Interviewer: The target is bacterial tRNA-specific adenosine deaminase: MNDESWMRLALEAAGTCLEVDEVPVGAVVVINGQLVAQAGNRVRTDCDPTAHAEIIALRAAARQVGNYRLTEATLYVTLEPCAMCAGALVQARIQRLVFGAADPKAGAVVSHFGLCTASVLNHRLLVTGGVLAEACGDLLRDFFRQRRNLTTE

The starting minibinder is: SHYTLEYIENILMFLMLEVMQPDPDVEEMIEALKDALNILEEMLADPDITDYQRLQYQQIYAKTEQTLEMQKNGDDSADILRTLQEANAPI

The two are predicted to dock like this:
Amino acid sequence: MNDESWMRLALEAAGTCLEVDEVPVGAVVVINGQLVAQAGNRVRTDCDPTAHAEIIALRAAARQVGNYRLTEATLYVTLEPCAMCAGALVQARIQRLVFGAADPKAGAVVSHFGLCTASVLNHRLLVTGGVLAEACGDLLRDFFRQRRNLTTE
Amino acid sequence: SHYTLEYIENILMFLMLEVMQPDPDVEEMIEALKDALNILEEMLADPDITDYQRLQYQQIYAKTEQTLEMQKNGDDSADILRTLQEANAPI
């Protein structure tokens, strides 16, 4: 499967967030061409400010592998990681990050900070952005547009 | 009023994502900016808000109003995005 195919699975996870009123961000972890974890955002559902799709997927993948170091893993996420998640990817020793849409507010990989490629860190990730960026961005824009239009009273 | 700051933040996030598009819907953006200003006016009219909330809402209002004028004037999308980022920044 190619990067776009894996990002479509991340988009599927993002879509399930809409059913529970979560910001629609999805992530998948892939190791040796196999899907190891798939998760959507759960911050509101779990009352947990750290329950981003990336964090949930990383935790699930680490448990599945039996190792907190995910050195052969690629993480696909529909939205550019924030500073917390970018740091978590470094801690997990993720080999490669692939993201869809840039996050102009909180993105910490290319929009702000440059966290995953900083030369002072003990581990640096390969980074690819813009994979299915239009589809990933459309989902987020539609979600925020809908919330603007639903409260009219 | 039914409105909270989260509601304004959702509108501003939509606007930031829209202005980043190659061909943004300018009319929709102007309408959304006007909606945000109207909501902020209702929030500012609430007698029960704290002094801190009033200052916060006034600052967001000023930046949102600035963004609306920039959009009406056809200013560059990069400048509009920067002003939106400032309006959506935590205080």

All structures and outcomes here are computed predictions, with nothing measured in a lab.

The first mutation is E18W. Binder Glu18, in helix 1, forms salt bridges with target Arg141 and Arg145. What happens?

Designer: It underperforms badly in silico, so the starting design remains the template, our best so far. No reliable binding pose emerges. A bulky, uncharged ring may be a poor substitute for an acid beside these arginines.

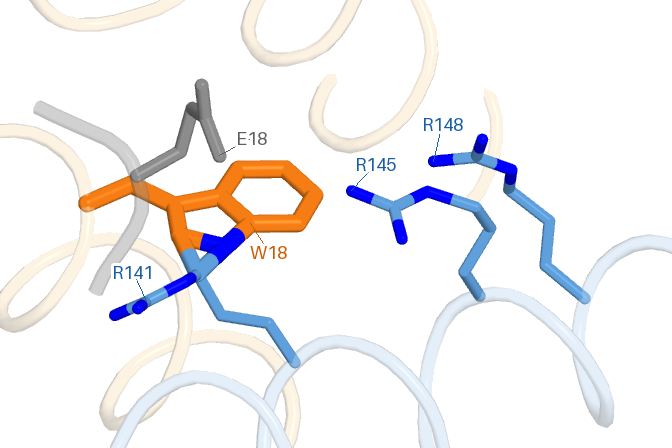
E18W near target Arg141, Arg145 and Arg148, with the old side chain gray, the new one orange and target residues blue. Throughout, dashed lines are the polar contacts of just the one model drawn; the description keeps to bonds found in a majority of the models.

Interviewer: What about L17F with Q21K? Leu17, in helix 1, rests against target Leu140, Arg141 and Phe144, while Gln21, in the following loop, hydrogen-bonds to Arg141.

Designer: The pair is computed to be favorable and becomes the template. Phe17 additionally reaches target Leu79 and Pro104, and Lys21 pairs with target Asp138, despite sitting near positive Arg141. Fuller hydrophobic packing, the salt bridge or both could be responsible.

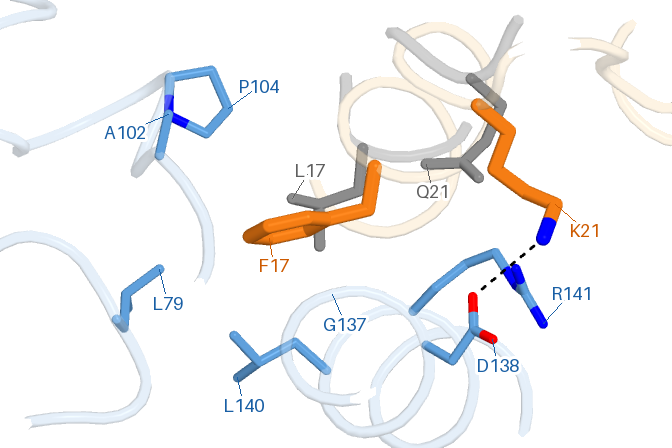
L17F and Q21K among target Leu79, Pro104, Asp138, Leu140 and Arg141.

Interviewer: Next come M13W and F14E, in helix 1. Met13 touches target Lys105 and Phe144; Phe14 lies against target Arg141, Phe144 and Arg145.

Designer: This version is predicted to bind more tightly, and both mutations carry forward. Trp13 adds a hydrogen bond to target Asp103, while Glu14 forms salt bridges with target Arg145 and Arg148. An acid plausibly suits those arginines, though this round cannot separate the mutations.

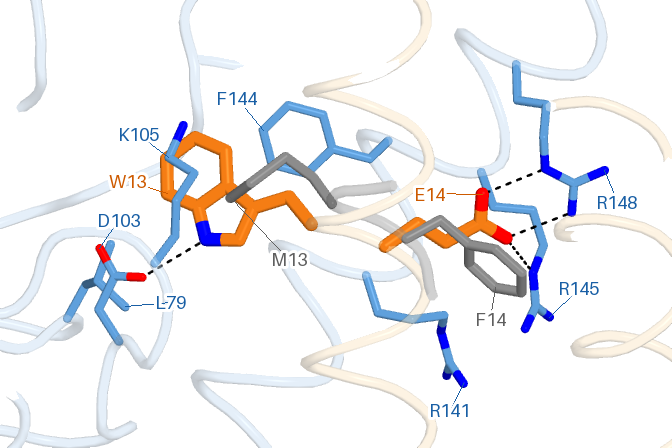
M13W and F14E with target Asp103, Lys105, Phe144, Arg145 and Arg148.

Interviewer: And E9S with E14N? Both helix 1 glutamates make salt bridges, Glu9 to target Lys105 and Glu14 to target Arg145 and Arg148.

Designer: That is computed to be strongly unfavorable, and the template stands. The binder cannot be placed with confidence, perhaps because it loses two acids facing a positive surface.

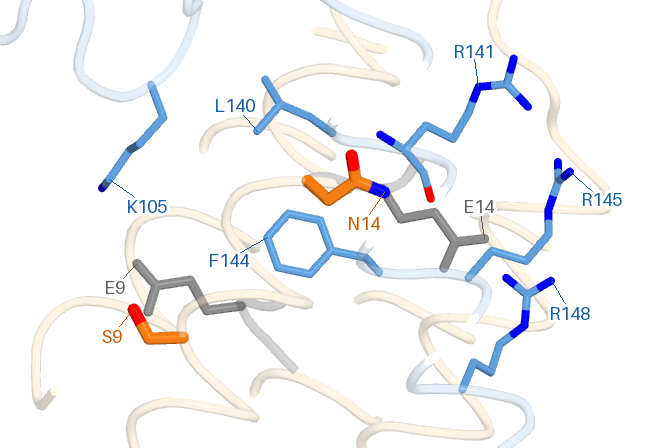
E9S and E14N near target Lys105, Arg145 and Arg148.

Interviewer: What does E14F do alone, restoring phenylalanine where Glu14 pairs with target Arg145 and Arg148?

Designer: Predicted binding is much weaker, so Glu14 stays. The ring packs against target Arg141, Phe144 and Arg145 but cannot form salt bridges, and binder Lys21 loses its own. This suggests that charge at position 14 supplies something packing cannot.

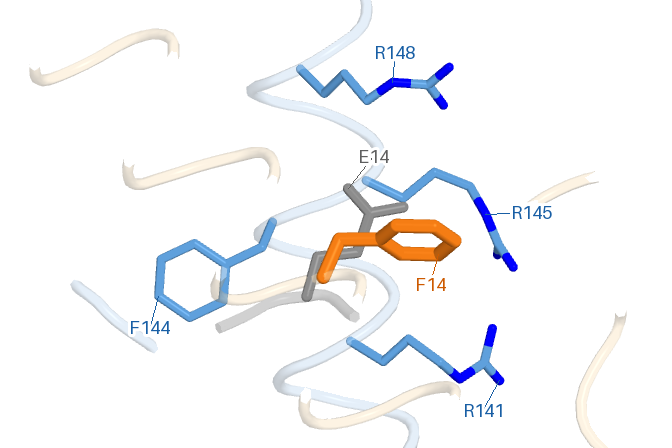
E14F beside target Arg141, Phe144, Arg145 and Arg148.

Interviewer: Now I11W with E31Q. Ile11, in helix 1, leans on target Arg148, which Glu31 in helix 2 only grazes.

Designer: They underperform by a wide margin in silico and are dropped. Trp11 touches target Arg148 and Thr152, Gln31 makes no lasting contact, and binder Asp35 stops packing against Arg148. The large ring may disturb its neighbors, but the lost charge could also matter.

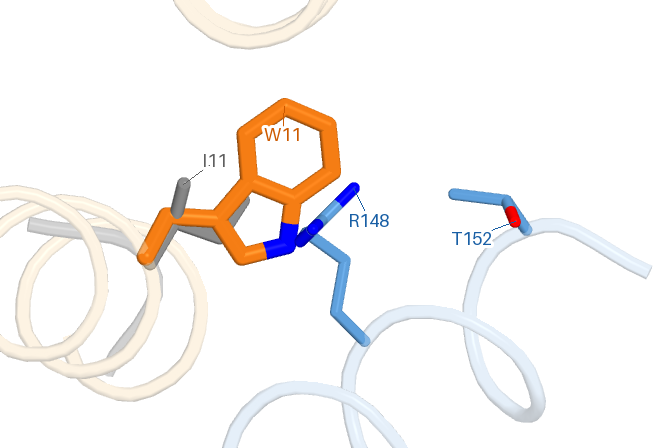
I11W with target Arg148 and Thr152.

Interviewer: How about N88R? Asn88, in helix 4, sits against target Lys105.

Designer: It is predicted to bind far more weakly, so the template keeps asparagine. Arg88 still touches the lysine, bringing positive charges together, and repulsion is the likely cost.

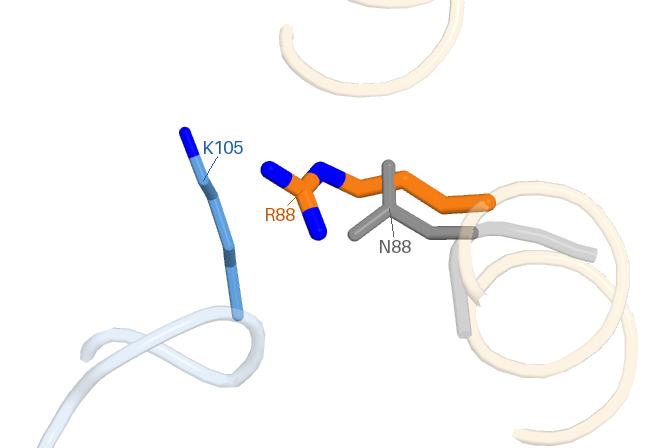
N88R beside target Lys105.

Interviewer: Take I11Y, changing only the isoleucine that contacts target Arg148.

Designer: The mutation is computed to be highly unfavorable and is not kept. Tyr11 retains that contact, but binder Glu9, Glu18 and Lys21 lose salt bridges to target Lys105, Arg145 and Glu134, respectively. An aromatic ring here may shift how the whole helix sits.

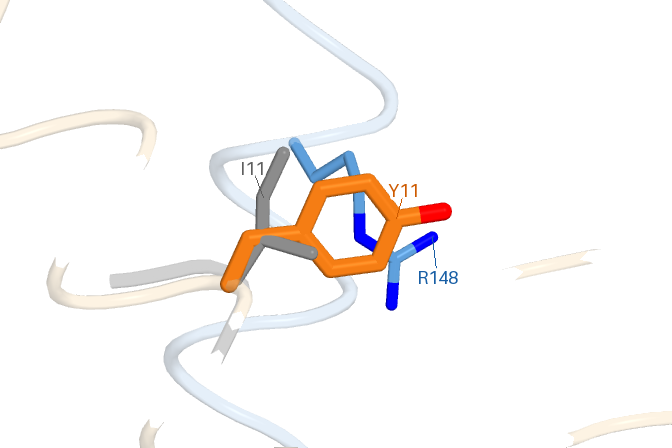
I11Y against target Arg148.

Interviewer: What of W13M with K21P? Trp13 contacts target Asp103, Lys105 and Phe144, and Lys21 pairs with target Glu134 and Asp138.

Designer: In silico they underperform heavily, leaving the template unchanged. Met13 lacks the hydrogen bond to target Asp103, and Pro21 has no stable partner. Lost salt bridges or a stiffened loop could explain it, though neither mutation is isolated.

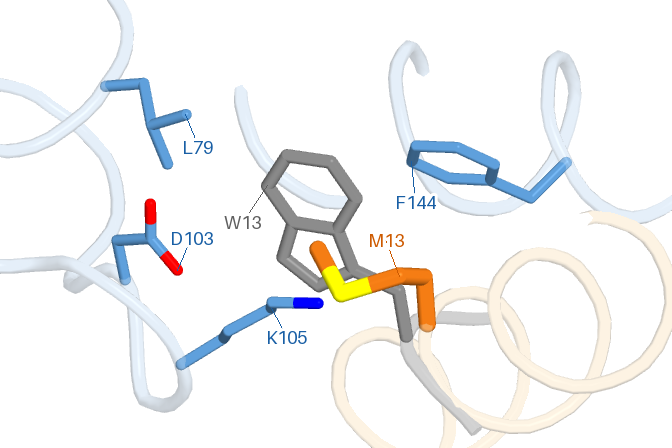
W13M near target Asp103, Lys105 and Phe144.

Interviewer: Then Y7D, early in helix 1, where Tyr7 touches target Thr151?

Designer: It outperforms the template in silico and replaces it. Asp7 touches the same threonine, so the contacts do not explain the gain. Extra negative charge may suit this arginine-rich target helix.

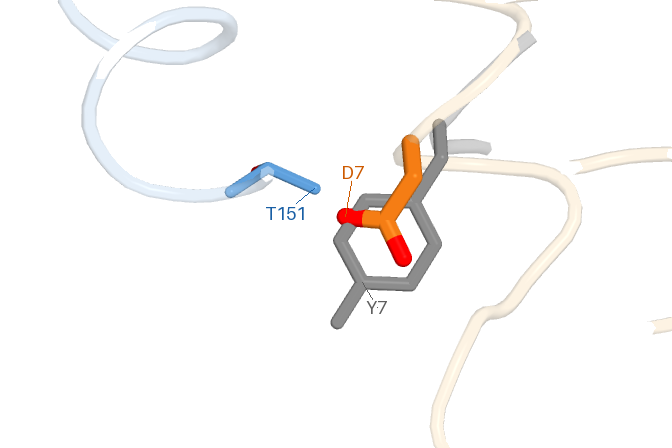
Y7D beside target Thr151.

Interviewer: Consider F17E with L81N. Phe17 nestles against target Leu79, Leu140 and Arg141; Leu81, in helix 4, meets target Pro104.

Designer: Much weaker binding is predicted, and neither is retained. There is no dependable pose to inspect. Both put polar groups against largely nonpolar surfaces, which probably sacrifices hydrophobic packing.

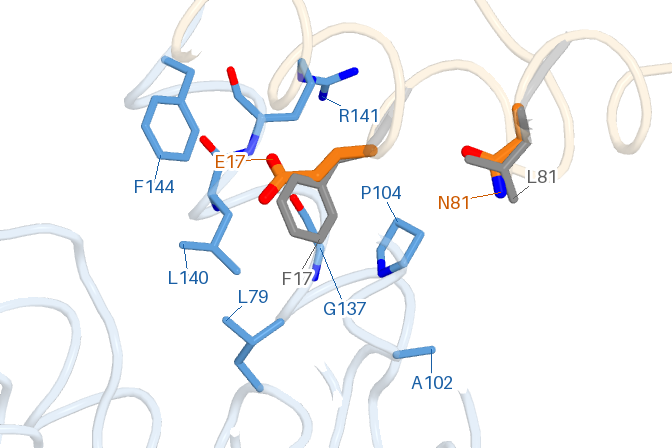
F17E and L81N, overlaid on the earlier design's pose, near target Leu79, Pro104, Leu140 and Arg141.

Interviewer: And E14K with E31Y? Glu14 bridges to target Arg145 and Arg148, while Glu31 hardly reaches Arg148.

Designer: The combination is computed to be very unfavorable, so both glutamates remain. The binder's placement becomes uncertain. Lysine would presumably repel the arginines, although the tyrosine may contribute.

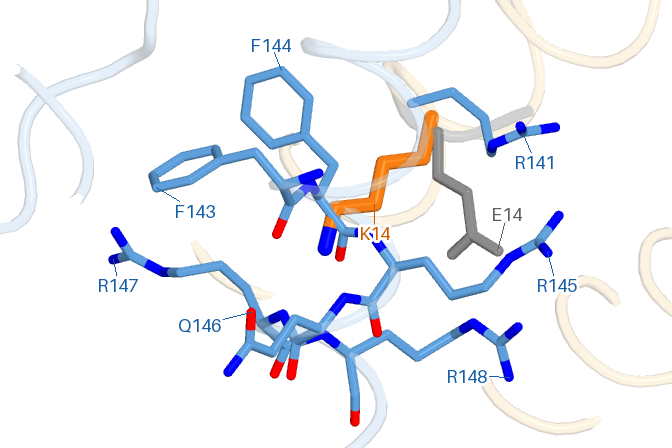
E14K, overlaid on the earlier design's pose, near target Arg141, Arg145 and Arg148.

Interviewer: What happens with W13Q? Trp13 currently lies against target Asp103, Lys105 and Phe144.

Designer: Tighter binding is predicted, making this the new template. Gln13 keeps only the Phe144 contact, but binder Asp7 gains a hydrogen bond to target Thr151, Asn10 reaches target Arg147, and Phe17 meets target Phe144. The smaller side chain may let the helix settle more closely.

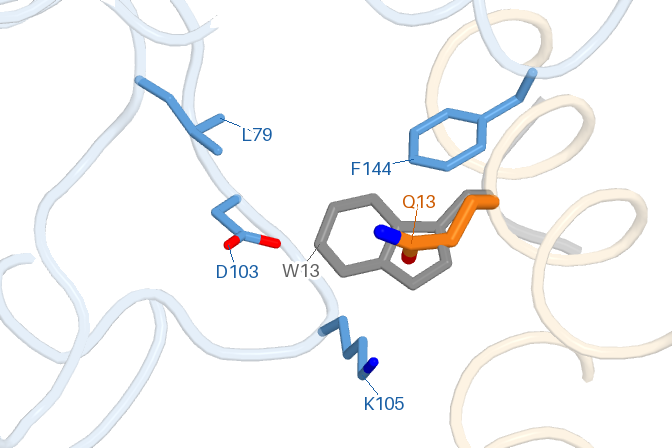
W13Q with target Asp103, Lys105 and Phe144.

Interviewer: How does E14F fare on this template? Glu14 touches target Arg141 and Phe144 and pairs with Arg145 and Arg148.

Designer: It underperforms in silico, so glutamate is retained. Phe14 preserves the packing without the salt bridges, and binder Glu28 also loses its bridge to target Arg148. Again, the charge appears to matter.

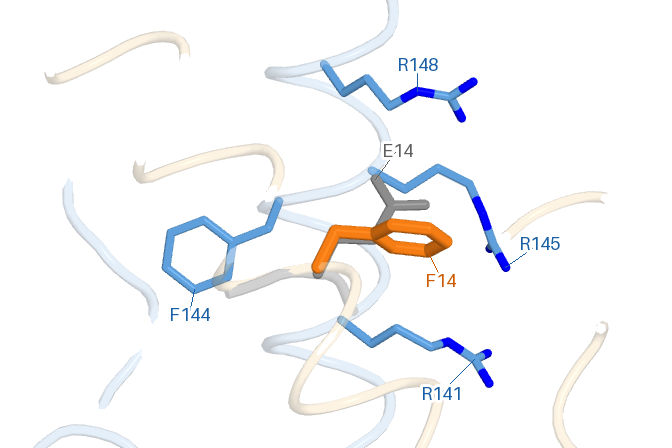
E14F among target Arg141, Phe144, Arg145 and Arg148.

Interviewer: Next is D35L, in helix 2. Asp35 contacts target Thr152 and forms a salt bridge with target Arg148.

Designer: This is computed to be strongly unfavorable and is set aside. Leu35 touches both residues without the charge pairing, and binder Glu9 loses its bridge to target Lys105. Nonpolar contact seems unable to replace the acid.

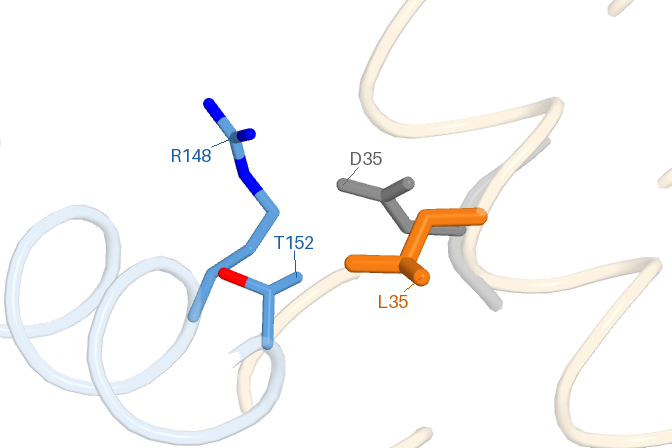
D35L near target Arg148 and Thr152.

Interviewer: What about E18L with K21H? Glu18 pairs with target Arg141 and Arg145, and Lys21 with target Glu134 and Asp138.

Designer: Predicted binding is about the same, and the template stays. Leu18 rests on target Arg141, while His21 hydrogen-bonds to target Glu134, which binder Pro22 now touches too. These contacts, and less repulsion near Arg141, may offset the lost salt bridges. So the earlier E18W result may reflect bulk as well as charge.

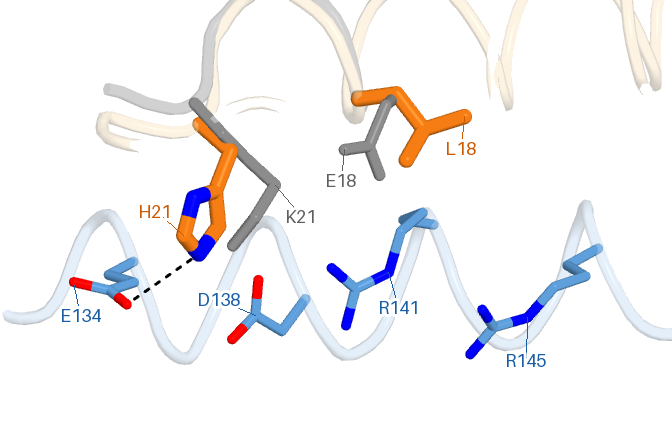
E18L and K21H with target Glu134, Asp138, Arg141 and Arg145.

Interviewer: And D7E? Asp7 touches target Thr151 and hydrogen-bonds to it.

Designer: It is predicted to bind more weakly, so Asp7 remains. Glu7 keeps the contact but loses the hydrogen bond. With charge unchanged, the extra methylene probably misplaces the carboxylate.

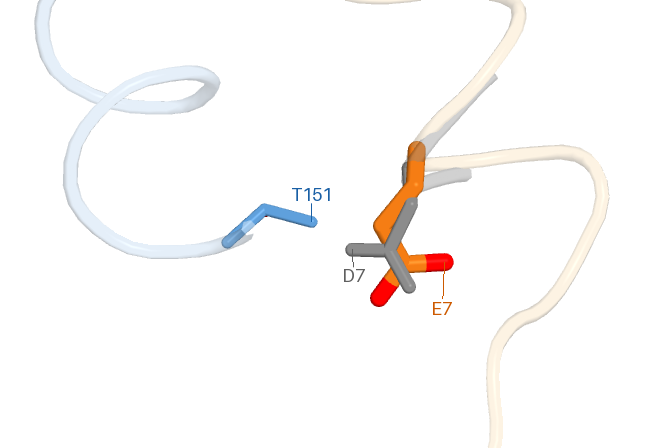
D7E beside target Thr151.

Interviewer: How about I11H, where Ile11 rests on target Arg148?

Designer: It underperforms sharply in silico, and isoleucine stays. His11 touches target Arg148 and Thr151, while binder Asp35 loses its packing against Arg148. As with tryptophan and tyrosine, a ring may fit less well than a compact aliphatic side chain.

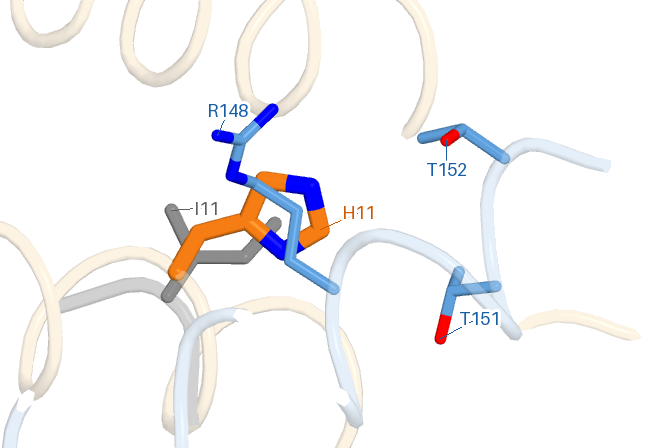
I11H near target Arg148, Thr151 and Thr152.

Interviewer: Which design comes out best overall?

Designer: The template carrying Y7D, M13Q, F14E, L17F and Q21K. It far outperforms the start in silico, with a confidently predicted interface: SHYTLEDIENILQELMFEVMKPDPDVEEMIEALKDALNILEEMLADPDITDYQRLQYQQIYAKTEQTLEMQKNGDDSADILRTLQEANAPI

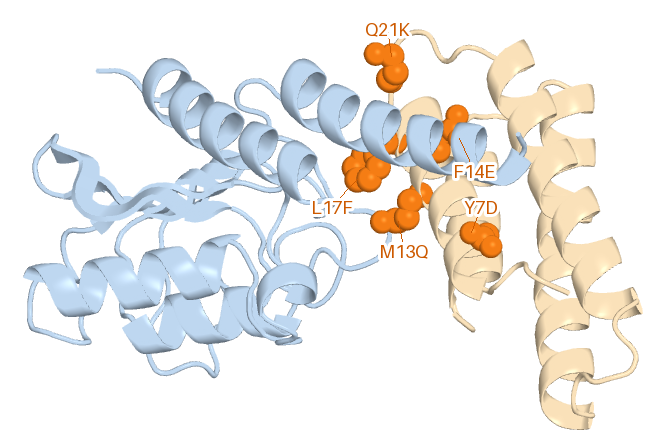
The final complex, with the target pale blue, the binder pale orange and side chains that differ from the start as orange spheres.

Interviewer: What does this target want from a binder?

Designer: The predictions favor acids facing its arginine-rich helix. Binder Glu14, Glu28 and Asp35 surround target Arg148, with Glu14 and Glu28 also reaching Arg145; single mutations support the acids at 14 and 35. Beside them lies a hydrophobic patch, where binder Phe17 meets target Leu79, Leu140 and Phe144, and binder Met16, Met20 and Leu81 cover target Pro104.

On the binder, they also favor a short acid at 7, isoleucine at 11 and glutamine over tryptophan at 13. Glu18 and Lys21 make salt bridges, though leucine and histidine together do about as well. The predictions argue against rings at 11, tryptophan at 18, arginine at 88 beside target Lys105, removing the acid at 14 or 35, and making 17 and 81 polar together.